User: The target is thioredoxin from an unclassified Paludibacter: MNKIILLALTLVIFSSCNQRAGGNHSSEALTAEVVVYYFHGPQRCKSCLAIEEAARKAIAENFNNPEKVQFVEVNLDDKNFEEQIEKYEVAWSSLIIEKGVLYTNMTEKGFAMALSDPEGLQQAITTEINRYLAD

The starting design is a 90-residue minibinder: QRRIRRRKRIIEILDIIISIIENIYQEVMQAMYAYKERKPPSEGESEVERIIRIILERFKRFLFRLRRFYREERRKFEEEEEEEEEEEQQ

Folding the sequences together gives this model.
Amino acid sequence: MNKIILLALTLVIFSSCNQRAGGNHSSEALTAEVVVYYFHGPQRCKSCLAIEEAARKAIAENFNNPEKVQFVEVNLDDKNFEEQIEKYEVAWSSLIIEKGVLYTNMTEKGFAMALSDPEGLQQAITTEINRYLAD
Amino acid sequence: QRRIRRRKRIIEILDIIISIIENIYQEVMQAMYAYKERKPPSEGESEVERIIRIILERFKRFLFRLRRFYREERRKFEEEEEEEEEEEQQ
Repeated sequence: MNKIILLALTLVIFSSCNQRAGGNHSSEALTAEVVVYYFHGPQRCKSCLAIEEAARKAIAENFNNPEKVQFVEVNLDDKNFEEQIEKYEVAWSSLIIEKGVLYTNMTEKGFAMALSDPEGLQQAITTEINRYLAD
Repeated sequence: QRRIRRRKRIIEILDIIISIIENIYQEVMQAMYAYKERKPPSEGESEVERIIRIILERFKRFLFRLRRFYREERRKFEEEEEEEEEEEQQ
């Protein structure tokens, strides 16, 4: 039995072709149940910084277990995150909440709310994280 | 030397363009959000909102490819800088 399980794991590793369905190995072993990615370019606009602040604040104020929720800031120039950048087709600052194969793209809401209703954005992020944790 | 300065200039211009585009995107998203708040909750997405979203999505795909080009140019610049540093130390 263990040999069959090891063979299956080995075949998955050796068979890791670059598939569009996200078959590429993620570089990291992020162990949190929910991962909140914030992608940004080298130029940081006011809205971009405000979105990041809202996400960090939502997590810091409402989630205290790094095994459940982690925030990951990604510079779009970072080679270690090319897989995620391609997966989500990140063009500019982007906010993604991910659990396994499921994800929610909150970028549009982030740009809409970060400057005009930052507390509303924090609540929307918190609500979506809690939705994933309840599943 | 001249290649390095040209690539720095290209990278600088791309950074400025992307920053301007992000500001425009923010203005559009904020305007669309304000418009949705004025509508009755029972109304779904209008045809105008759908068309705007389609146009924005196509624009995002174009920018994704431009950003990929930008990343490739920056990597080439960093590789050339490393090669020059190695040659100077020898």

Where do they meet?

Advisor: All structures and binding outcomes here come from computer prediction, not measurement. Binder helix 1 lies against target W92, S93, E108 and F111 through M113. Helix 2 also reaches target A91 and W92, and its arginines face the target's acidic D77, E82, E86 and E89. Each variant is compared with the working design, the best so far.

User: Would R68M disrupt binding?

Advisor: Yes, predicted binding is disrupted. Binder R68 forms a salt bridge with target E86, while the uncharged methionine only grazes target I85. Binder R71 loses its bridge to E86 too, so this acidic spot probably needs a positive partner.

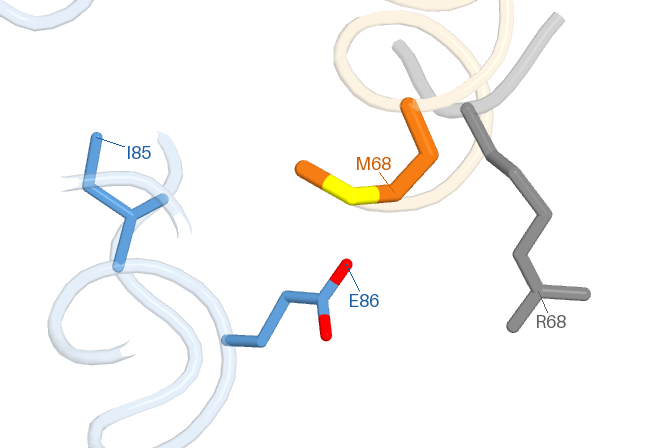
R68M near target I85 and E86, with the old side chain gray, the new one orange and target residues blue. In every panel, a dashed line is a polar contact in that particular model; the discussion ignores those that don't recur across predictions.

User: Would you keep the K60R variant or drop it?

Advisor: Keep it; predicted binding improves. Binder K60 rests against target W92. Arginine retains that contact and adds a salt bridge and backbone hydrogen bond to target E89, plausibly because its broad, charged tip can serve several partners. K60R enters the working design.

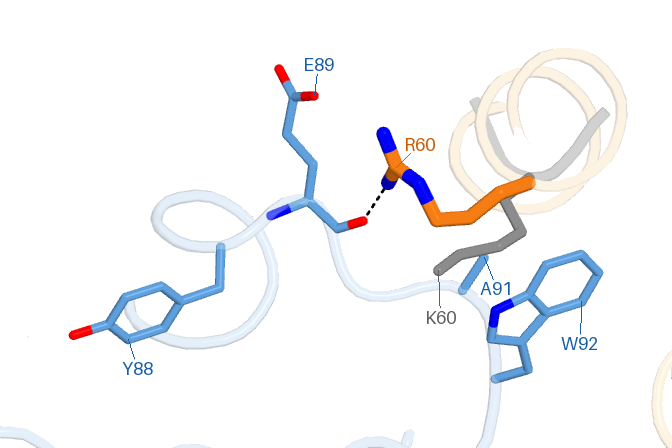
K60R with target Y88, E89, A91 and W92.

User: Do I20T and F64V together make the association less stable?

Advisor: Yes, the modelled association is less stable. Binder position 20 has no lasting target contact either way. Binder F64 covers target I85, E86 and E89, whereas the smaller valine touches E89 and A91. Neither replacement can be blamed separately.

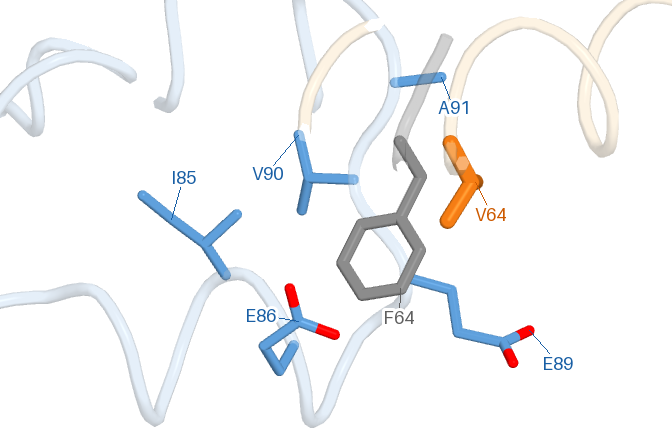
F64V with target I85, E86, E89, V90 and A91.

User: Is E82K in the binder a gain or a loss?

Advisor: Seemingly neither; the prediction is a wash. Neither side chain holds a contact with the target, which may be why reversing the charge matters so little. The working design stays.

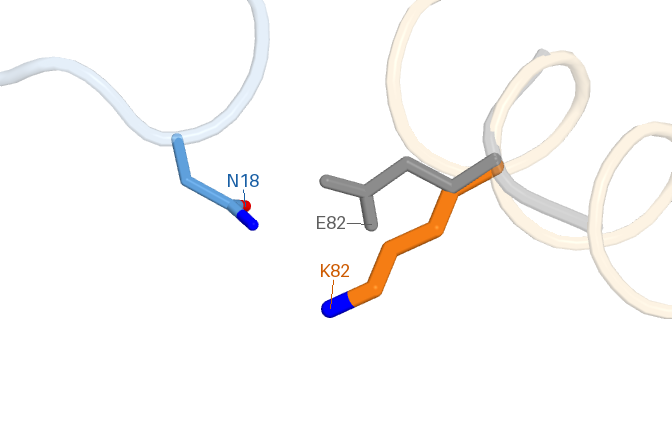
Binder E82K with target N18.

User: Does the variant with E37Y and R53N bind more tightly or more loosely?

Advisor: Neither; it is predicted to bind about as well. Binder E37 has no stable partner, while tyrosine lies against target A112 and M113 and hydrogen-bonds to D117. However, N53 gives up the arginine's salt bridge to target E108, the pose shifts, and binder Y25 leaves target F111. Gains and losses may cancel, and neither replacement is kept.

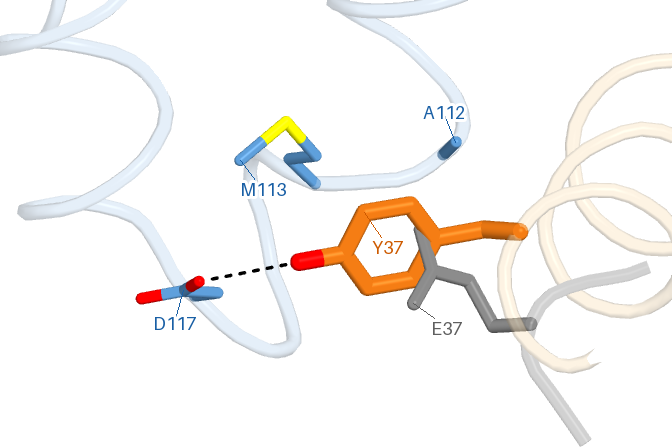
E37Y with target A112, M113 and D117.

User: What is your estimate for Q26N, R60H and E86A, all in the binder?

Advisor: They preserve binding, by this estimate. Binder Q26 touches target C45 and C48; the shorter asparagine reaches only C45. H60 loses the salt bridge to target E89 but keeps the backbone hydrogen bond and W92 contact, adding A91. Binder position 86 stays clear of the target. The bridge thus seems dispensable in this combination, which is not carried forward.

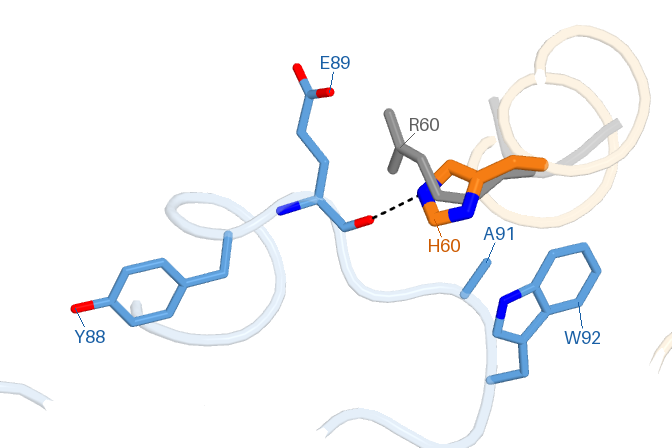
R60H with target Y88, E89, A91 and W92.

User: Would F64W disrupt binding?

Advisor: Yes, in the prediction it does. Tryptophan keeps the phenylalanine's contacts with target E86 and E89 but loses I85, and binder D15 comes near the like-charged target D77. The larger ring may fit this spot less well.

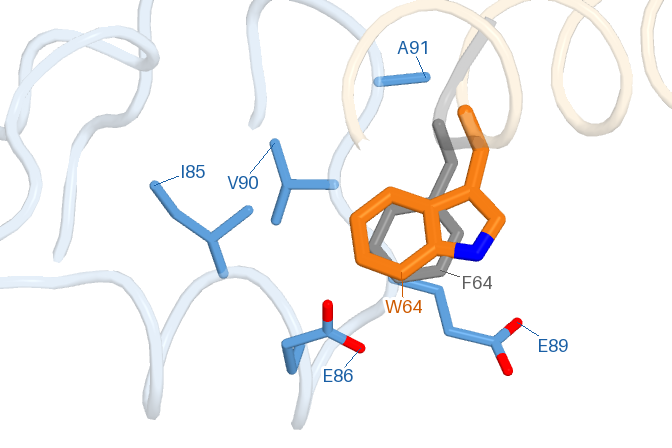
F64W with target I85, E86, E89, V90 and A91.

User: Should the L56P variant be kept or dropped?

Advisor: Drop it; computed binding suffers. Binder L56 only brushes target W92, and proline loses even that. A likelier cause is that proline, lacking a backbone NH, disturbs helix 2 just ahead of binder R60 and L63.

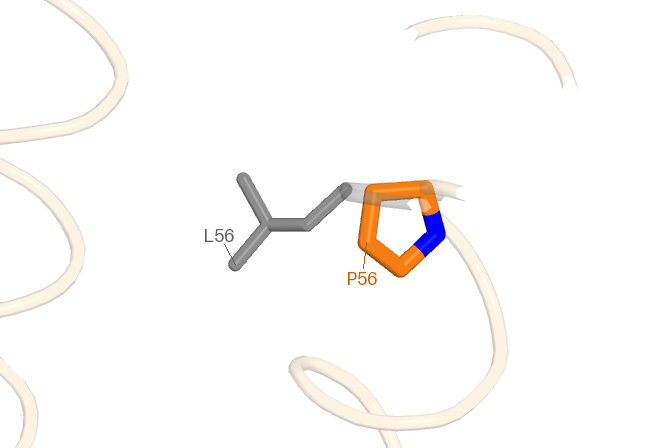
L56P, with no target residue close enough to draw.

User: Do S19A, E37D and R67K make the association less stable?

Advisor: Yes, predicted stability falls. Binder A19 cannot make the serine's hydrogen bond to target Q43, and D37 gains only a faint touch on target A112. K67 keeps the arginine's packing and backbone hydrogen bond at target A91, but loses L76 and the salt bridge to D77. The pose also moves, so the cause cannot be pinned on one replacement.

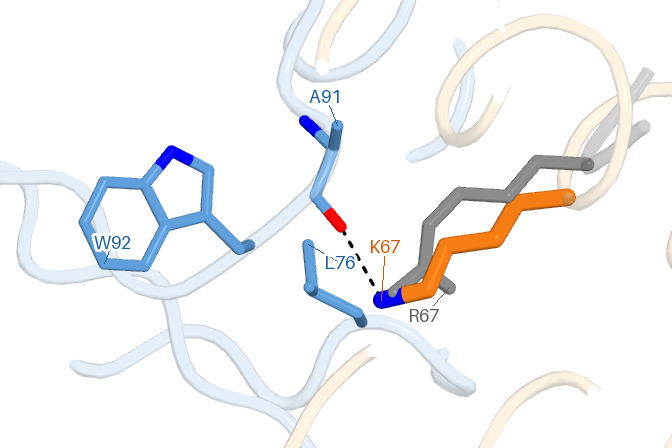
R67K with target L76, A91 and W92.

User: Is R53Q a gain or a loss?

Advisor: Seemingly a loss, as modelled. Binder R53 pairs with target E108, and glutamine finds no partner. The pose shifts and binder Y25 leaves target F111. The missing bridge may be responsible, though its loss is tolerated when R53N comes with E37Y.

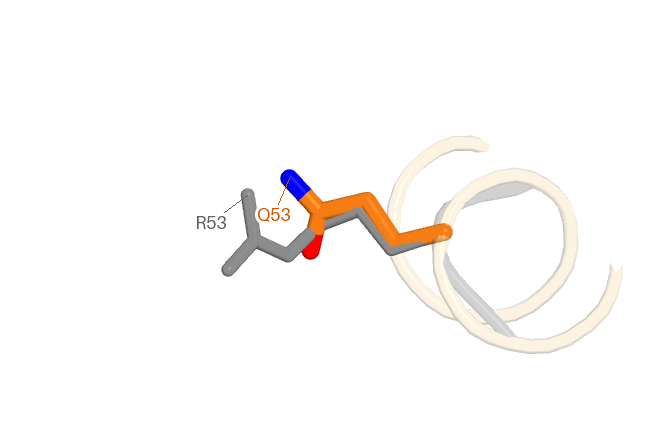
R53Q, with no target residue within drawing range.

User: With binder replacements R68E and E82D, is binding tighter or looser?

Advisor: Looser than the working design, by prediction. Binder E68 puts a negative charge beside target E86, where arginine forms a salt bridge, and binder R71 again loses its own bridge there. Binder position 82 remains out of contact. Repulsion is the likely explanation, consistent with R68M, although it is not isolated here.

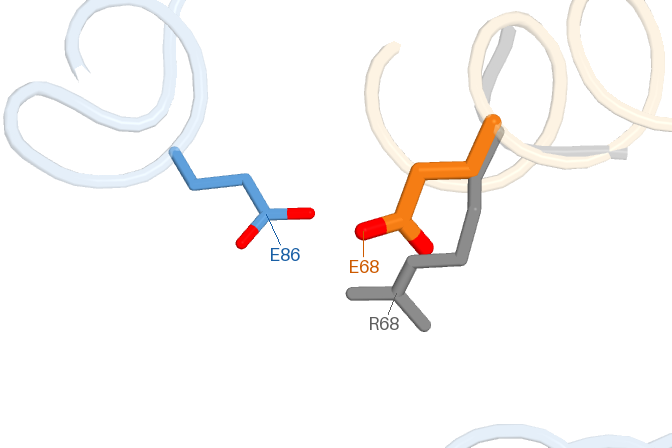
R68E with target E86.

User: Does R67M strengthen, weaken or preserve binding?

Advisor: It weakens binding greatly, by this estimate. Binder R67 lies against target L76 and A91, bridges to D77 and hydrogen-bonds to the A91 backbone. Methionine retains only the A91 packing. The pose shifts, and hydrogen bonds from binder Y33 to target E108 and binder R60 to target E89 disappear. The arginine's polar tip probably helps hold the whole binder in position.

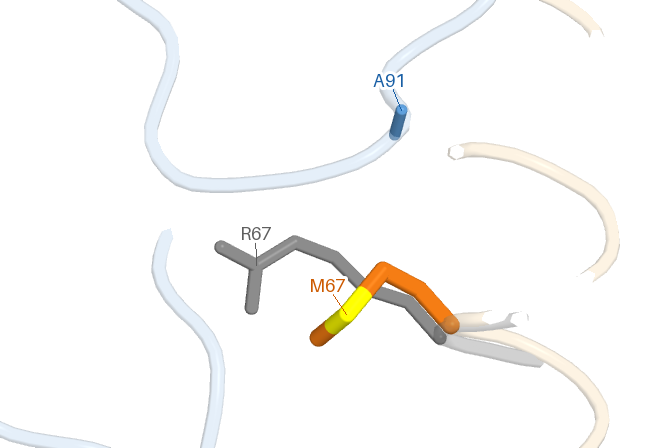
R67M with target A91.

User: Would N23A, R53L and F64V together disrupt binding?

Advisor: No, they enhance predicted binding, and all three join the working design. Binder A23 settles against target Q43, which asparagine scarcely reaches. Binder S19 also packs there, while binder E22 gains contact with target G41 and a hydrogen bond to the Q43 backbone. L53 forfeits the bridge to target E108, V64 trades target I85 and E86 for A91, and binder R67 loses its bridge to target D77. A closer fit of helix 1 may outweigh those losses, but no replacement earns the credit alone.

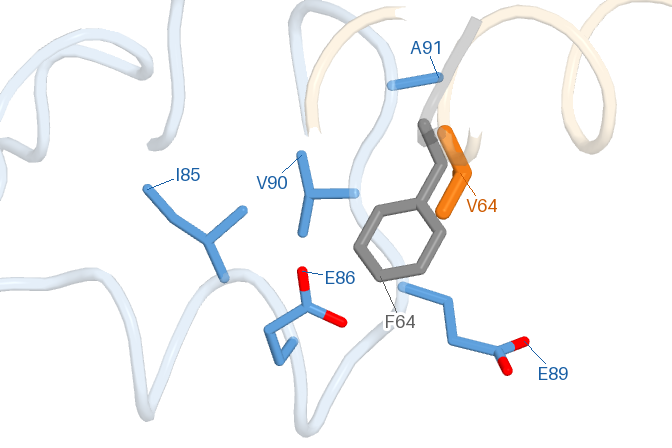
F64V with target I85, E86, E89, V90 and A91.

User: Would you keep or drop F59L?

Advisor: Drop it; predicted binding suffers badly. Leucine actually packs against target W92, which binder F59 only skims, so the local contact does not explain the result. Elsewhere, binder Q30 and E37 gain hydrogen bonds, but binder E22 loses its hold on target G41 and the Q43 backbone, and binder Q26 its bond to the target S93 backbone. Perhaps the phenylalanine supports the arrangement of the helices.

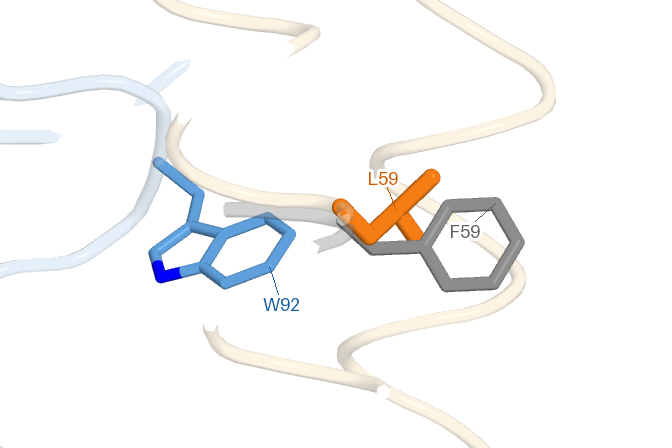
F59L with target W92.

User: Do S19N and I20T make the association less stable?

Advisor: No, the computed association becomes more stable, and both are kept. Binder position 19 lies against target Q43 as either serine or asparagine, and position 20 still has no lasting contact, so the contacts leave the gain unexplained. I20T also appears in the earlier losing pair, which shows how little a combined result says about each member.

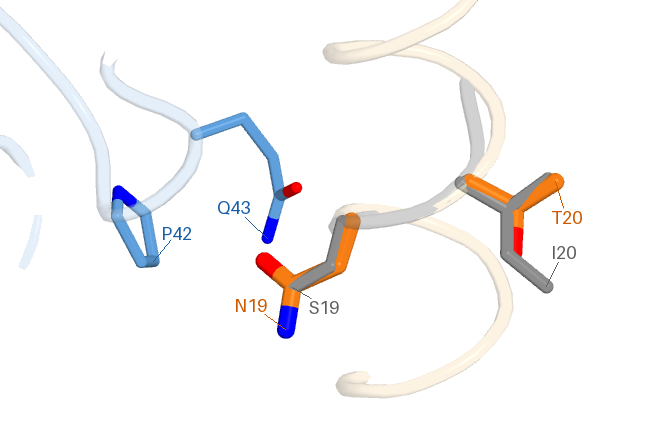
S19N and I20T with target P42 and Q43.

User: Is E37A a gain or a loss?

Advisor: Seemingly a loss, in the prediction. Binder E37 now rests on target A112, and alanine falls short of it. Binder Q26 leaves target F111, binder M29 leaves target W92, and binder R60 loses its bridge to target E89, despite new hydrogen bonds from binder Q30 to target S47. A longer side chain may steady this end of helix 1.

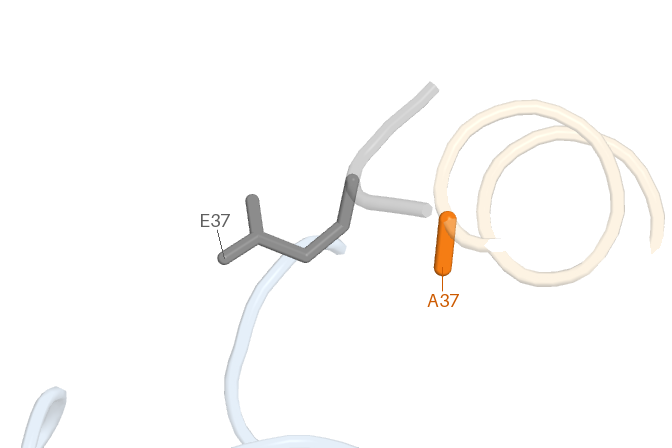
E37A, with no target residue near enough to show.

User: Which design comes out best overall?

Advisor: The one carrying S19N, I20T, N23A, R53L, K60R and F64V. Its predicted binding is far better than the starting design's, with a confidently modelled interface.

Its sequence is: QRRIRRRKRIIEILDIIINTIEAIYQEVMQAMYAYKERKPPSEGESEVERIILIILERFRRFLVRLRRFYREERRKFEEEEEEEEEEEQQ

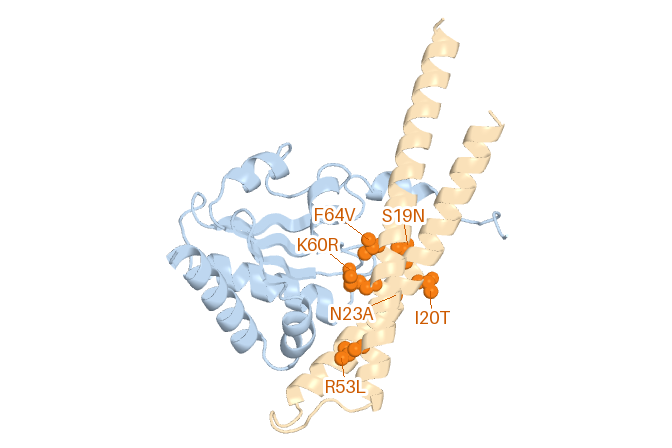
The final complex, with the target pale blue, the binder pale orange and side chains that differ from the start as orange spheres.

User: What does this target want from a binder?

Advisor: The predictions favor covering the target's nonpolar patch at A91, W92, F111 and A112 while placing positive charge along its acidic edge. Binder Y25, M29, Y33, L63 and V64 supply aromatic or aliphatic cover, although only position 64 among them is varied here. Binder N19, E22 and a small A23 fit against target Q43, and binder Q26 hydrogen-bonds to target Q43 and S93.

On helix 2, they favor arginine at binder position 67, bonding to the target A91 backbone, and at 68, pairing with target E86 alongside binder R71. Arginine also beats lysine at binder position 60, where it reaches target E89 and W92. Binder F59 is worth preserving despite its slight contact, as is a side chain at 37 long enough to meet target A112.

The predictions argue against methionine at binder position 67, neutral or acidic replacements at 68, tryptophan at 64, proline at 56, and a lone glutamine replacement at 53.